A glutamine on one of the target's helices lies against the face of a nanobody, hydrogen-bonded to both its framework and its third binding loop, CDR3. The target is a DUF1090 domain-containing protein from Comamonadaceae, and the site spans two helical stretches and the short loop between them.

Target sequence: MKRDSSMTAFTRMLVATATALTFSSMAAAQQADPSECEQKRAGVTAEVEEAKAAGQTDRVRGLERALAEIKVSCTEPGQKAKRDRRVSQKEKDVTKRQHELEEAQRDGNADKIAKRQAKLKEAQDELAAARKK

Starting nanobody: QVQLVESGGGLVQAGGSLRLSCAASGSVSNIKQMGWYRQAPGKQRELVAAITSRGKLAYADSVKGRFTISRDNAKNTVYLQMNSLKPGDTAVYYCNLQKSVRGILLMYWGQGTQVTVSS

Folding the sequences together gives this model.
Amino acid sequence: MKRDSSMTAFTRMLVATATALTFSSMAAAQQADPSECEQKRAGVTAEVEEAKAAGQTDRVRGLERALAEIKVSCTEPGQKAKRDRRVSQKEKDVTKRQHELEEAQRDGNADKIAKRQAKLKEAQDELAAARKK
Amino acid sequence: QVQLVESGGGLVQAGGSLRLSCAASGSVSNIKQMGWYRQAPGKQRELVAAITSRGKLAYADSVKGRFTISRDNAKNTVYLQMNSLKPGDTAVYYCNLQKSVRGILLMYWGQGTQVTVSS
Repeated sequence: MKRDSSMTAFTRMLVATATALTFSSMAAAQQADPSECEQKRAGVTAEVEEAKAAGQTDRVRGLERALAEIKVSCTEPGQKAKRDRRVSQKEKDVTKRQHELEEAQRDGNADKIAKRQAKLKEAQDELAAARKK
Repeated sequence: QVQLVESGGGLVQAGGSLRLSCAASGSVSNIKQMGWYRQAPGKQRELVAAITSRGKLAYADSVKGRFTISRDNAKNTVYLQMNSLKPGDTAVYYCNLQKSVRGILLMYWGQGTQVTVSS
């Protein structure tokens, strides 16, 4: 099982001390999925081309409207914000399971310790999965 | 970054004794608990005994009075003394270590050592 350090920004930051430089951007760490929005756009674009080739004028119009809506509503910052909220909820879940395990350890109850260790592992796996999306 | 090495398993007659050892190496700071789980064929893995960094002990009911967990903090080693062994104690025994890194609890497991108790 691999546990890479969490989402360190693949970045460096820099900036603005002004001797010789303009800027570095710190955005590189978030390579995770501009491609989801790009995939949606590419899929509908392919349907537009298929409908054009088939002479399906009404279908082309509907697909072009759908494409325009996707371009507006599916944005890289919006998808990142959704992932960040999901990750934050899973982090809270892990913290809760850790407190429950620590309580069982203070009590010295073997059955509770084992059950709460399993629940913590499950929450950690869910957090790891959320970070990959 | 923690490696656990178990030893001391083997074949023993009912009523006999074994002592398991588990040595932890690597990044062994901030250990919160060490312990032993076991898994018999067809059964779920269960906690046998645990000792926290503050010395709190936990034992499964099925082993109380027969098994004793202890720890050598200088060697980062936990021991399980198993007395009055019964055929029902037959299982693979796994060392488990829990530590904290920046508030996150991490769990590590050994590869397991077989204990077989014959009638």

All structures and effects here are computed by prediction, and none is measured. Numbering is sequential along each chain, without an antibody numbering scheme. That glutamine is target Gln117, and its partners are binder Tyr37 and Asn96. Substitutions are always in the binder, and each candidate is built from and compared with the template, the best design so far.

What would you expect if Y59D/L105V were applied to the starting binder?

Prediction: roughly unchanged binding, so the template stays. In CDR3, binder Val105 packs against target Gln98 and Leu120 as leucine does, keeping the backbone hydrogen bond to target Gln124 but losing the one to Gln98. Binder position 59, in CDR2, only grazes the target as either tyrosine or aspartate.

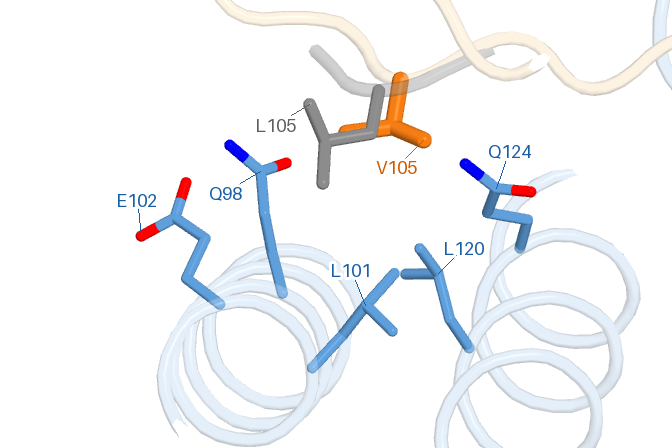
L105V beside target Gln98, Leu120 and Gln124, with the old side chain gray, the new one orange and target residues blue. In every panel, a dashed line is a polar contact in that particular model; the discussion ignores those that don't recur across predictions.

What does N96Q do to the strength of the complex?

Prediction: it strengthens it, and N96Q enters the template. This CDR3 residue hydrogen-bonds to target Gln117 before and after, while binder Tyr37 stops packing against that glutamine. The longer side chain may place its amide more comfortably here, but the contacts show no clear source for the gain.

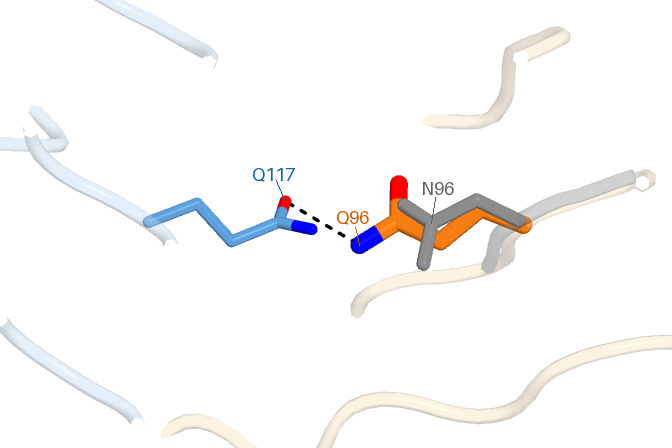
N96Q with target Gln117.

Imagine a binder that differs from the template only by Q98L/I104L. How would its affinity compare?

Prediction: comparable affinity, and neither substitution is kept. In CDR3, binder Gln98 gives up its hydrogen bond to target Gln105, and the leucine only brushes target Leu101, Gln105 and Gln117. Binder position 104 stays peripheral. The lost bond seems dispensable, or is offset by new packing elsewhere, such as binder Met107 against target Lys121.

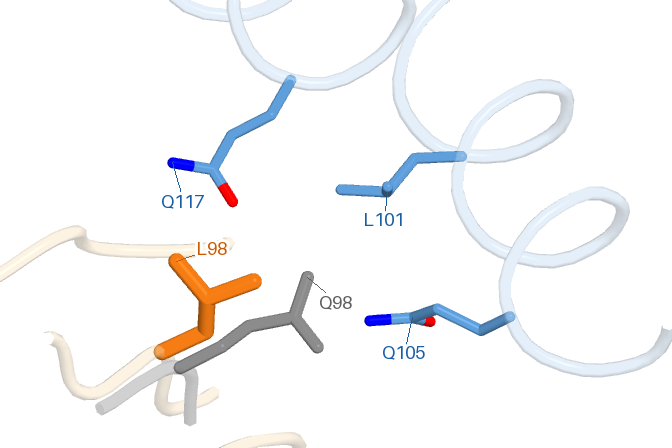
Q98L among target Leu101, Gln105 and Gln117.

Is binding to the target worse or better with K56R/A58V?

Prediction: worse, so the template stands. Both positions are in CDR2, facing the target's loop. Binder Arg56 hydrogen-bonds to the backbone of target Asp107 but loses the lysine's packing on Arg106 and Asp107. Binder Val58 adds target Ile113 to the alanine's contacts with Gly108 and Ala110. The larger side chains may crowd the loop, though neither is tested alone.

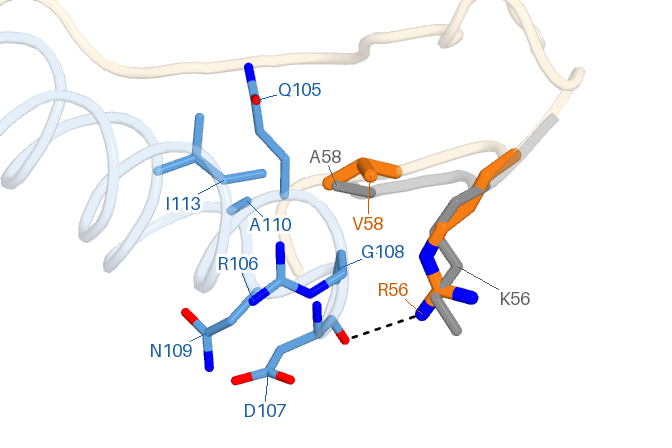
A58V and K56R along the target from Gln105 to Ile113.

What would you expect from applying T52H/M107I?

Prediction: weaker binding, likely, and the pair is dropped. In CDR2, binder His52 packs on target Gln105, which threonine scarcely reaches. In CDR3, binder Ile107 rests on target Gln117 as methionine does. The pose shifts, and binder Leu105 loses its packing on target Leu120, possibly because the bulky ring needs room.

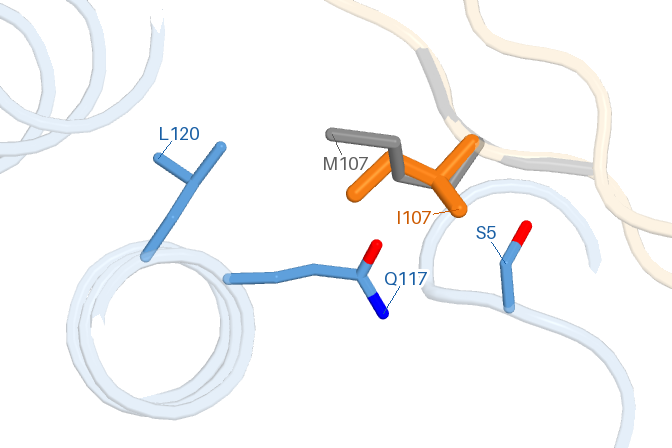
M107I near target Gln117 and Leu120, with the old binder laid onto the new pose.

What does A58S/Q98L/M107I do to the strength of the complex?

Prediction: it strengthens it, and all three join the template. Binder Ser58 trades packing on target Ala110 for a hydrogen bond to the backbone of target Gly108. Binder Leu98 again forfeits the bond to target Gln105, and binder Ile107 stays on target Gln117. A small hydroxyl suits an exposed loop backbone, making serine a plausible contributor, but its share is not isolated.

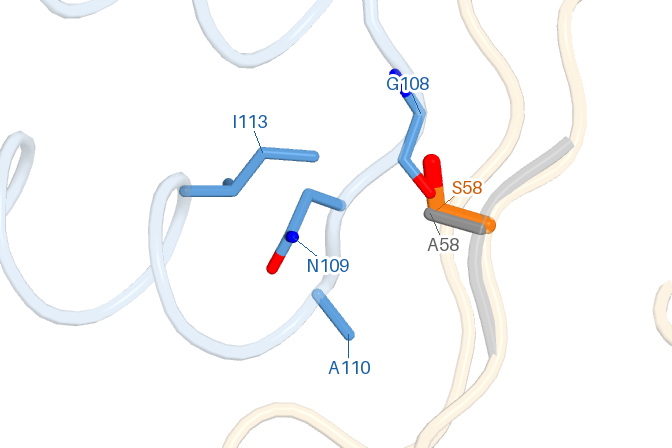
A58S beside target Gly108, Asn109, Ala110 and Ile113.

Suppose the template changes only by S58M/Y59K. How would its affinity compare?

Prediction: much lower affinity, with no reliable pose, so the template stays. Methionine cannot reproduce the hydroxyl bond from binder Ser58 to target Gly108, and may be too long for the space. Binder Tyr59 only skims target Ala110 in the template, but the lysine could also contribute.

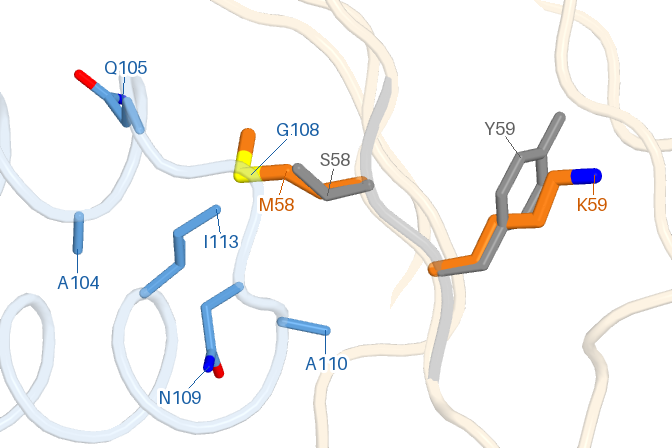
S58M and Y59K laid onto the template's pose, near target Gly108 and Ala110.

Is binding worse or better with Q96N/L105V?

Prediction: better, and this candidate becomes the template. The restored binder Asn96 still hydrogen-bonds to target Gln117. Binder Val105 keeps the packing on target Gln98 and Leu120, and this time both backbone bonds, to target Gln98 and Gln124. These unchanged contacts do not explain the gain. Since the earlier candidates with glutamine or valine point to different preferences, the surrounding sequence probably matters.

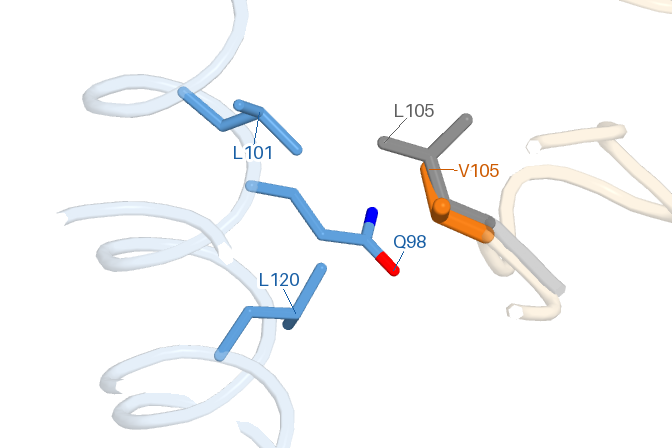
L105V against target Gln98, Leu101 and Leu120.

What would you expect if I104G/V105G/I107V were applied?

Prediction: far weaker binding, and nothing is carried forward. The complex cannot be placed with confidence. These substitutions remove the side chain that binder Val105 sets against target Gln98 and Leu120, and shorten the one on target Gln117. Consecutive glycines may also leave CDR3 too flexible to hold its backbone bonds.

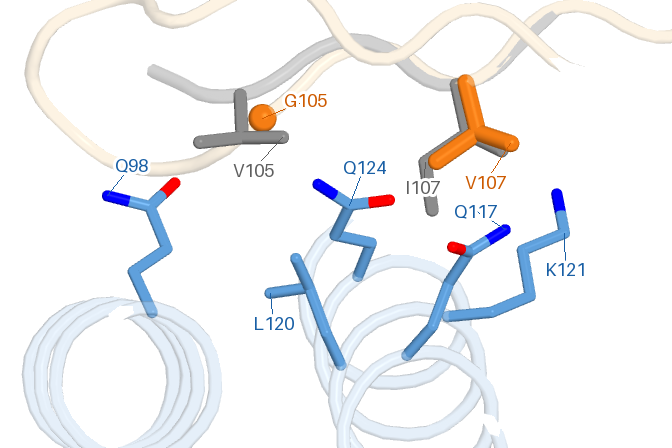
V105G and I107V laid onto the template's pose, near target Gln98, Gln117 and Leu120.

What does S58D do to the strength of the complex?

Prediction: it weakens it greatly, leaving no trustworthy pose, and serine stays. Here the loss belongs to a single substitution. Binder Ser58 can donate a hydrogen bond to the backbone of target Gly108, whereas charged aspartate can only accept one. A larger, negative group close to backbone oxygens is probably a poor fit.

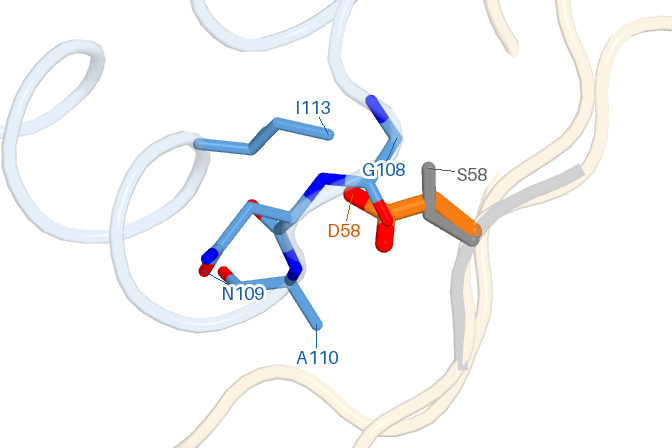
S58D laid onto the template's pose, beside target Gly108, Asn109 and Ala110.

Imagine a version that differs only by N96T/L98T/I107Q. How would its affinity compare?

Prediction: far lower affinity, with the pose uncertain, and the template is retained. All three template residues lie near target Gln117: binder Asn96 hydrogen-bonds to it, Leu98 brushes it and Ile107 packs on it. Threonine may not stand in for the amide, and the other two substitutions remove nonpolar surface. Their effects cannot be separated.

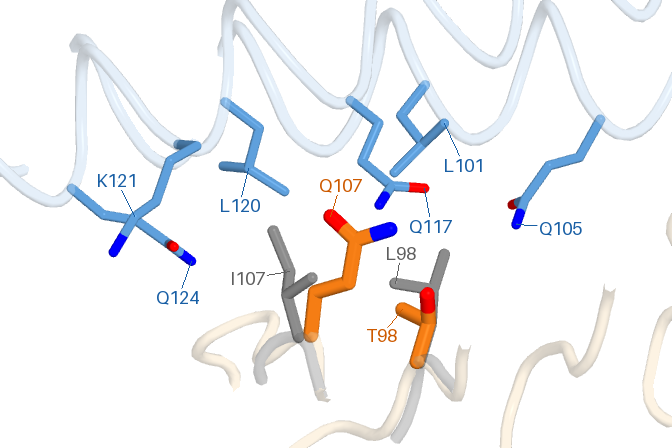
I107Q and L98T laid onto the template's pose, near target Leu101, Gln117 and Leu120.

Is binding worse or better with K56N/S58N/V105H?

Prediction: much worse, with no dependable pose, so none is adopted. Binder Lys56 and Ser58 both contact target Gly108 in the template, while binder Val105 lies on target Gln98 and Leu120. Asparagines may fit the loop poorly, or histidine's polar ring may not suit a spot held by an aliphatic side chain.

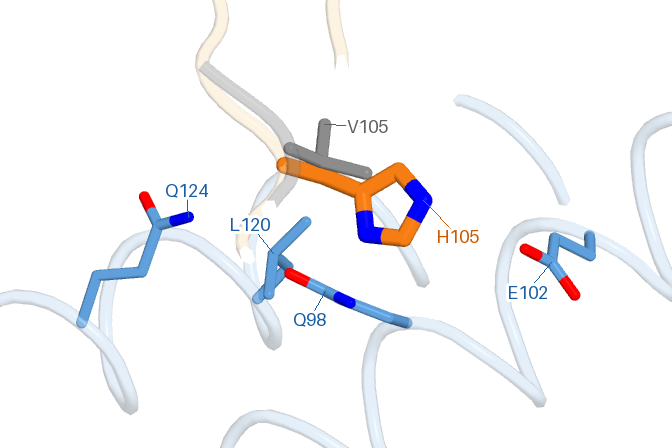
V105H laid onto the template's pose, near target Gln98, Leu120 and Gln124.

What would you expect from S58D/L98Y/V105T?

Prediction: much weaker binding and no settled pose, so the template is unchanged. Aspartate in place of binder Ser58 already produces such a loss alone. Little can therefore be learned about the tyrosine near target Leu101, or about the threonine, a polar match for valine's shape, near target Leu120.

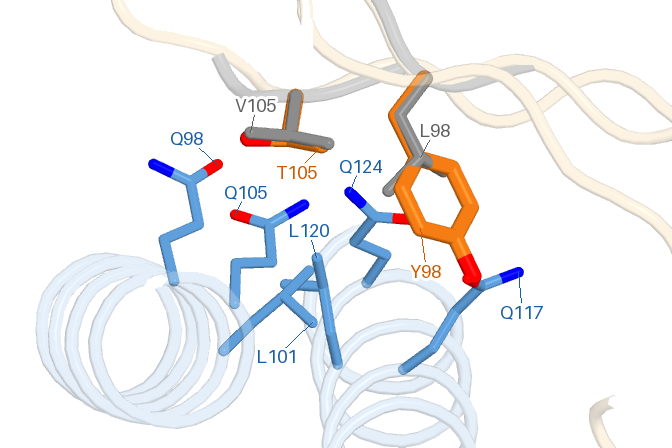
V105T and L98Y laid onto the template's pose, near target Gln98, Leu101 and Leu120.

What does T52S/S58G/L98M do to the strength of the complex?

Prediction: it weakens it sharply, and the candidate is set aside. Binder Ser52 packs on target Gln105 and binder Met98 on target Leu101, but binder Gly58 has no hydroxyl to offer target Gly108. The pose moves, and binder Gly103 and Val105 lose their backbone bonds to target Gln98. The new contacts, including one from binder Tyr59 to the target Gly108 backbone, apparently do not compensate.

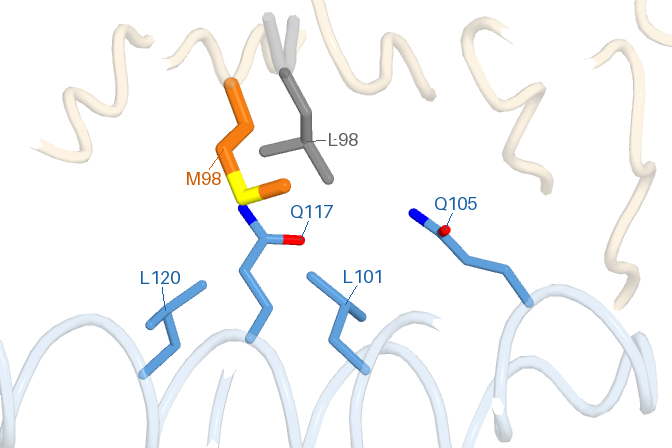
L98M among target Leu101, Gln105, Gln117 and Leu120.

Picture the template altered only by Q33F/L98E/V105L. How would its affinity compare?

Prediction: much lower affinity, without a credible pose, and the template holds. In CDR1, phenylalanine cannot make the hydrogen bond from binder Gln33 to target Gln105, and glutamate brings a charge near target Leu101. Leucine at binder position 105 is accommodated in earlier templates, so the other two substitutions are likelier causes.

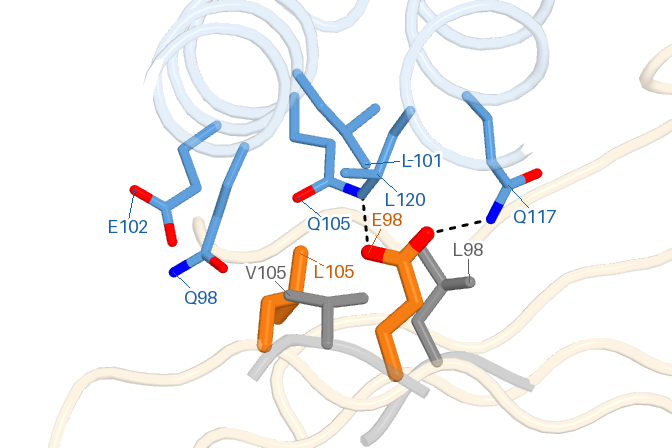
V105L and L98E near target Gln98, Leu101, Gln105 and Leu120.

Is binding worse or better with T52S/S58Q/L98I?

Prediction: far worse, with no convincing pose, so the template stays. Binder Thr52 and Leu98 touch the target only lightly and their replacements are conservative. Suspicion falls on the long glutamine that replaces binder Ser58 against target Gly108, although it is not tested alone.

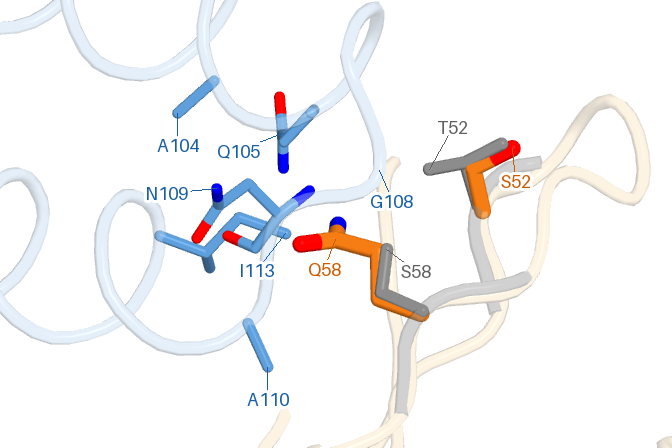
S58Q and T52S laid onto the template's pose, near target Gln105, Gly108 and Ala110.

The best design overall is the template produced by Q96N/L105V. It differs from the start by A58S/Q98L/L105V/M107I and is predicted to bind far better, with a confidently modelled interface.

Final nanobody: QVQLVESGGGLVQAGGSLRLSCAASGSVSNIKQMGWYRQAPGKQRELVAAITSRGKLSYADSVKGRFTISRDNAKNTVYLQMNSLKPGDTAVYYCNLLKSVRGIVLIYWGQGTQVTVSS

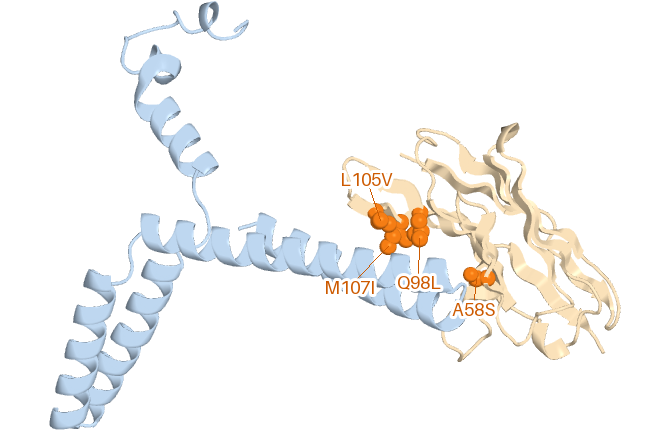
The whole final complex, with the target pale blue, the binder pale orange and the side chains that differ from the start as orange spheres.

The predictions favor a binder that meets this target's glutamines with hydrogen bonds. Binder Gln33 pairs with target Gln105, while binder Tyr37 and an amide at position 96 engage target Gln117. The backbone of binder Gly103 and Val105 holds target Gln98, with Val105 also bonding to target Gln124.

Nonpolar packing completes the modelled interface. Aliphatic side chains are favored at binder positions 105 and 107, against target Leu120 and Gln117, while binder Leu47 covers target Ala110 and Ile113. Leucine serves at binder position 98 despite only light contact. At the target's loop, the favored arrangement is binder Lys56 packed on Gly108 and a small hydrogen-bond donor, serine, at position 58.

The clearest thing to avoid is aspartate at binder position 58, and every candidate with another residue larger than serine there, or with glycine, is also predicted to lose affinity. On evidence from combined substitutions only, the predictions also discourage glycines at binder positions 104 and 105, polar replacements at 105 and 107, and loss of the amide at 33 or 96.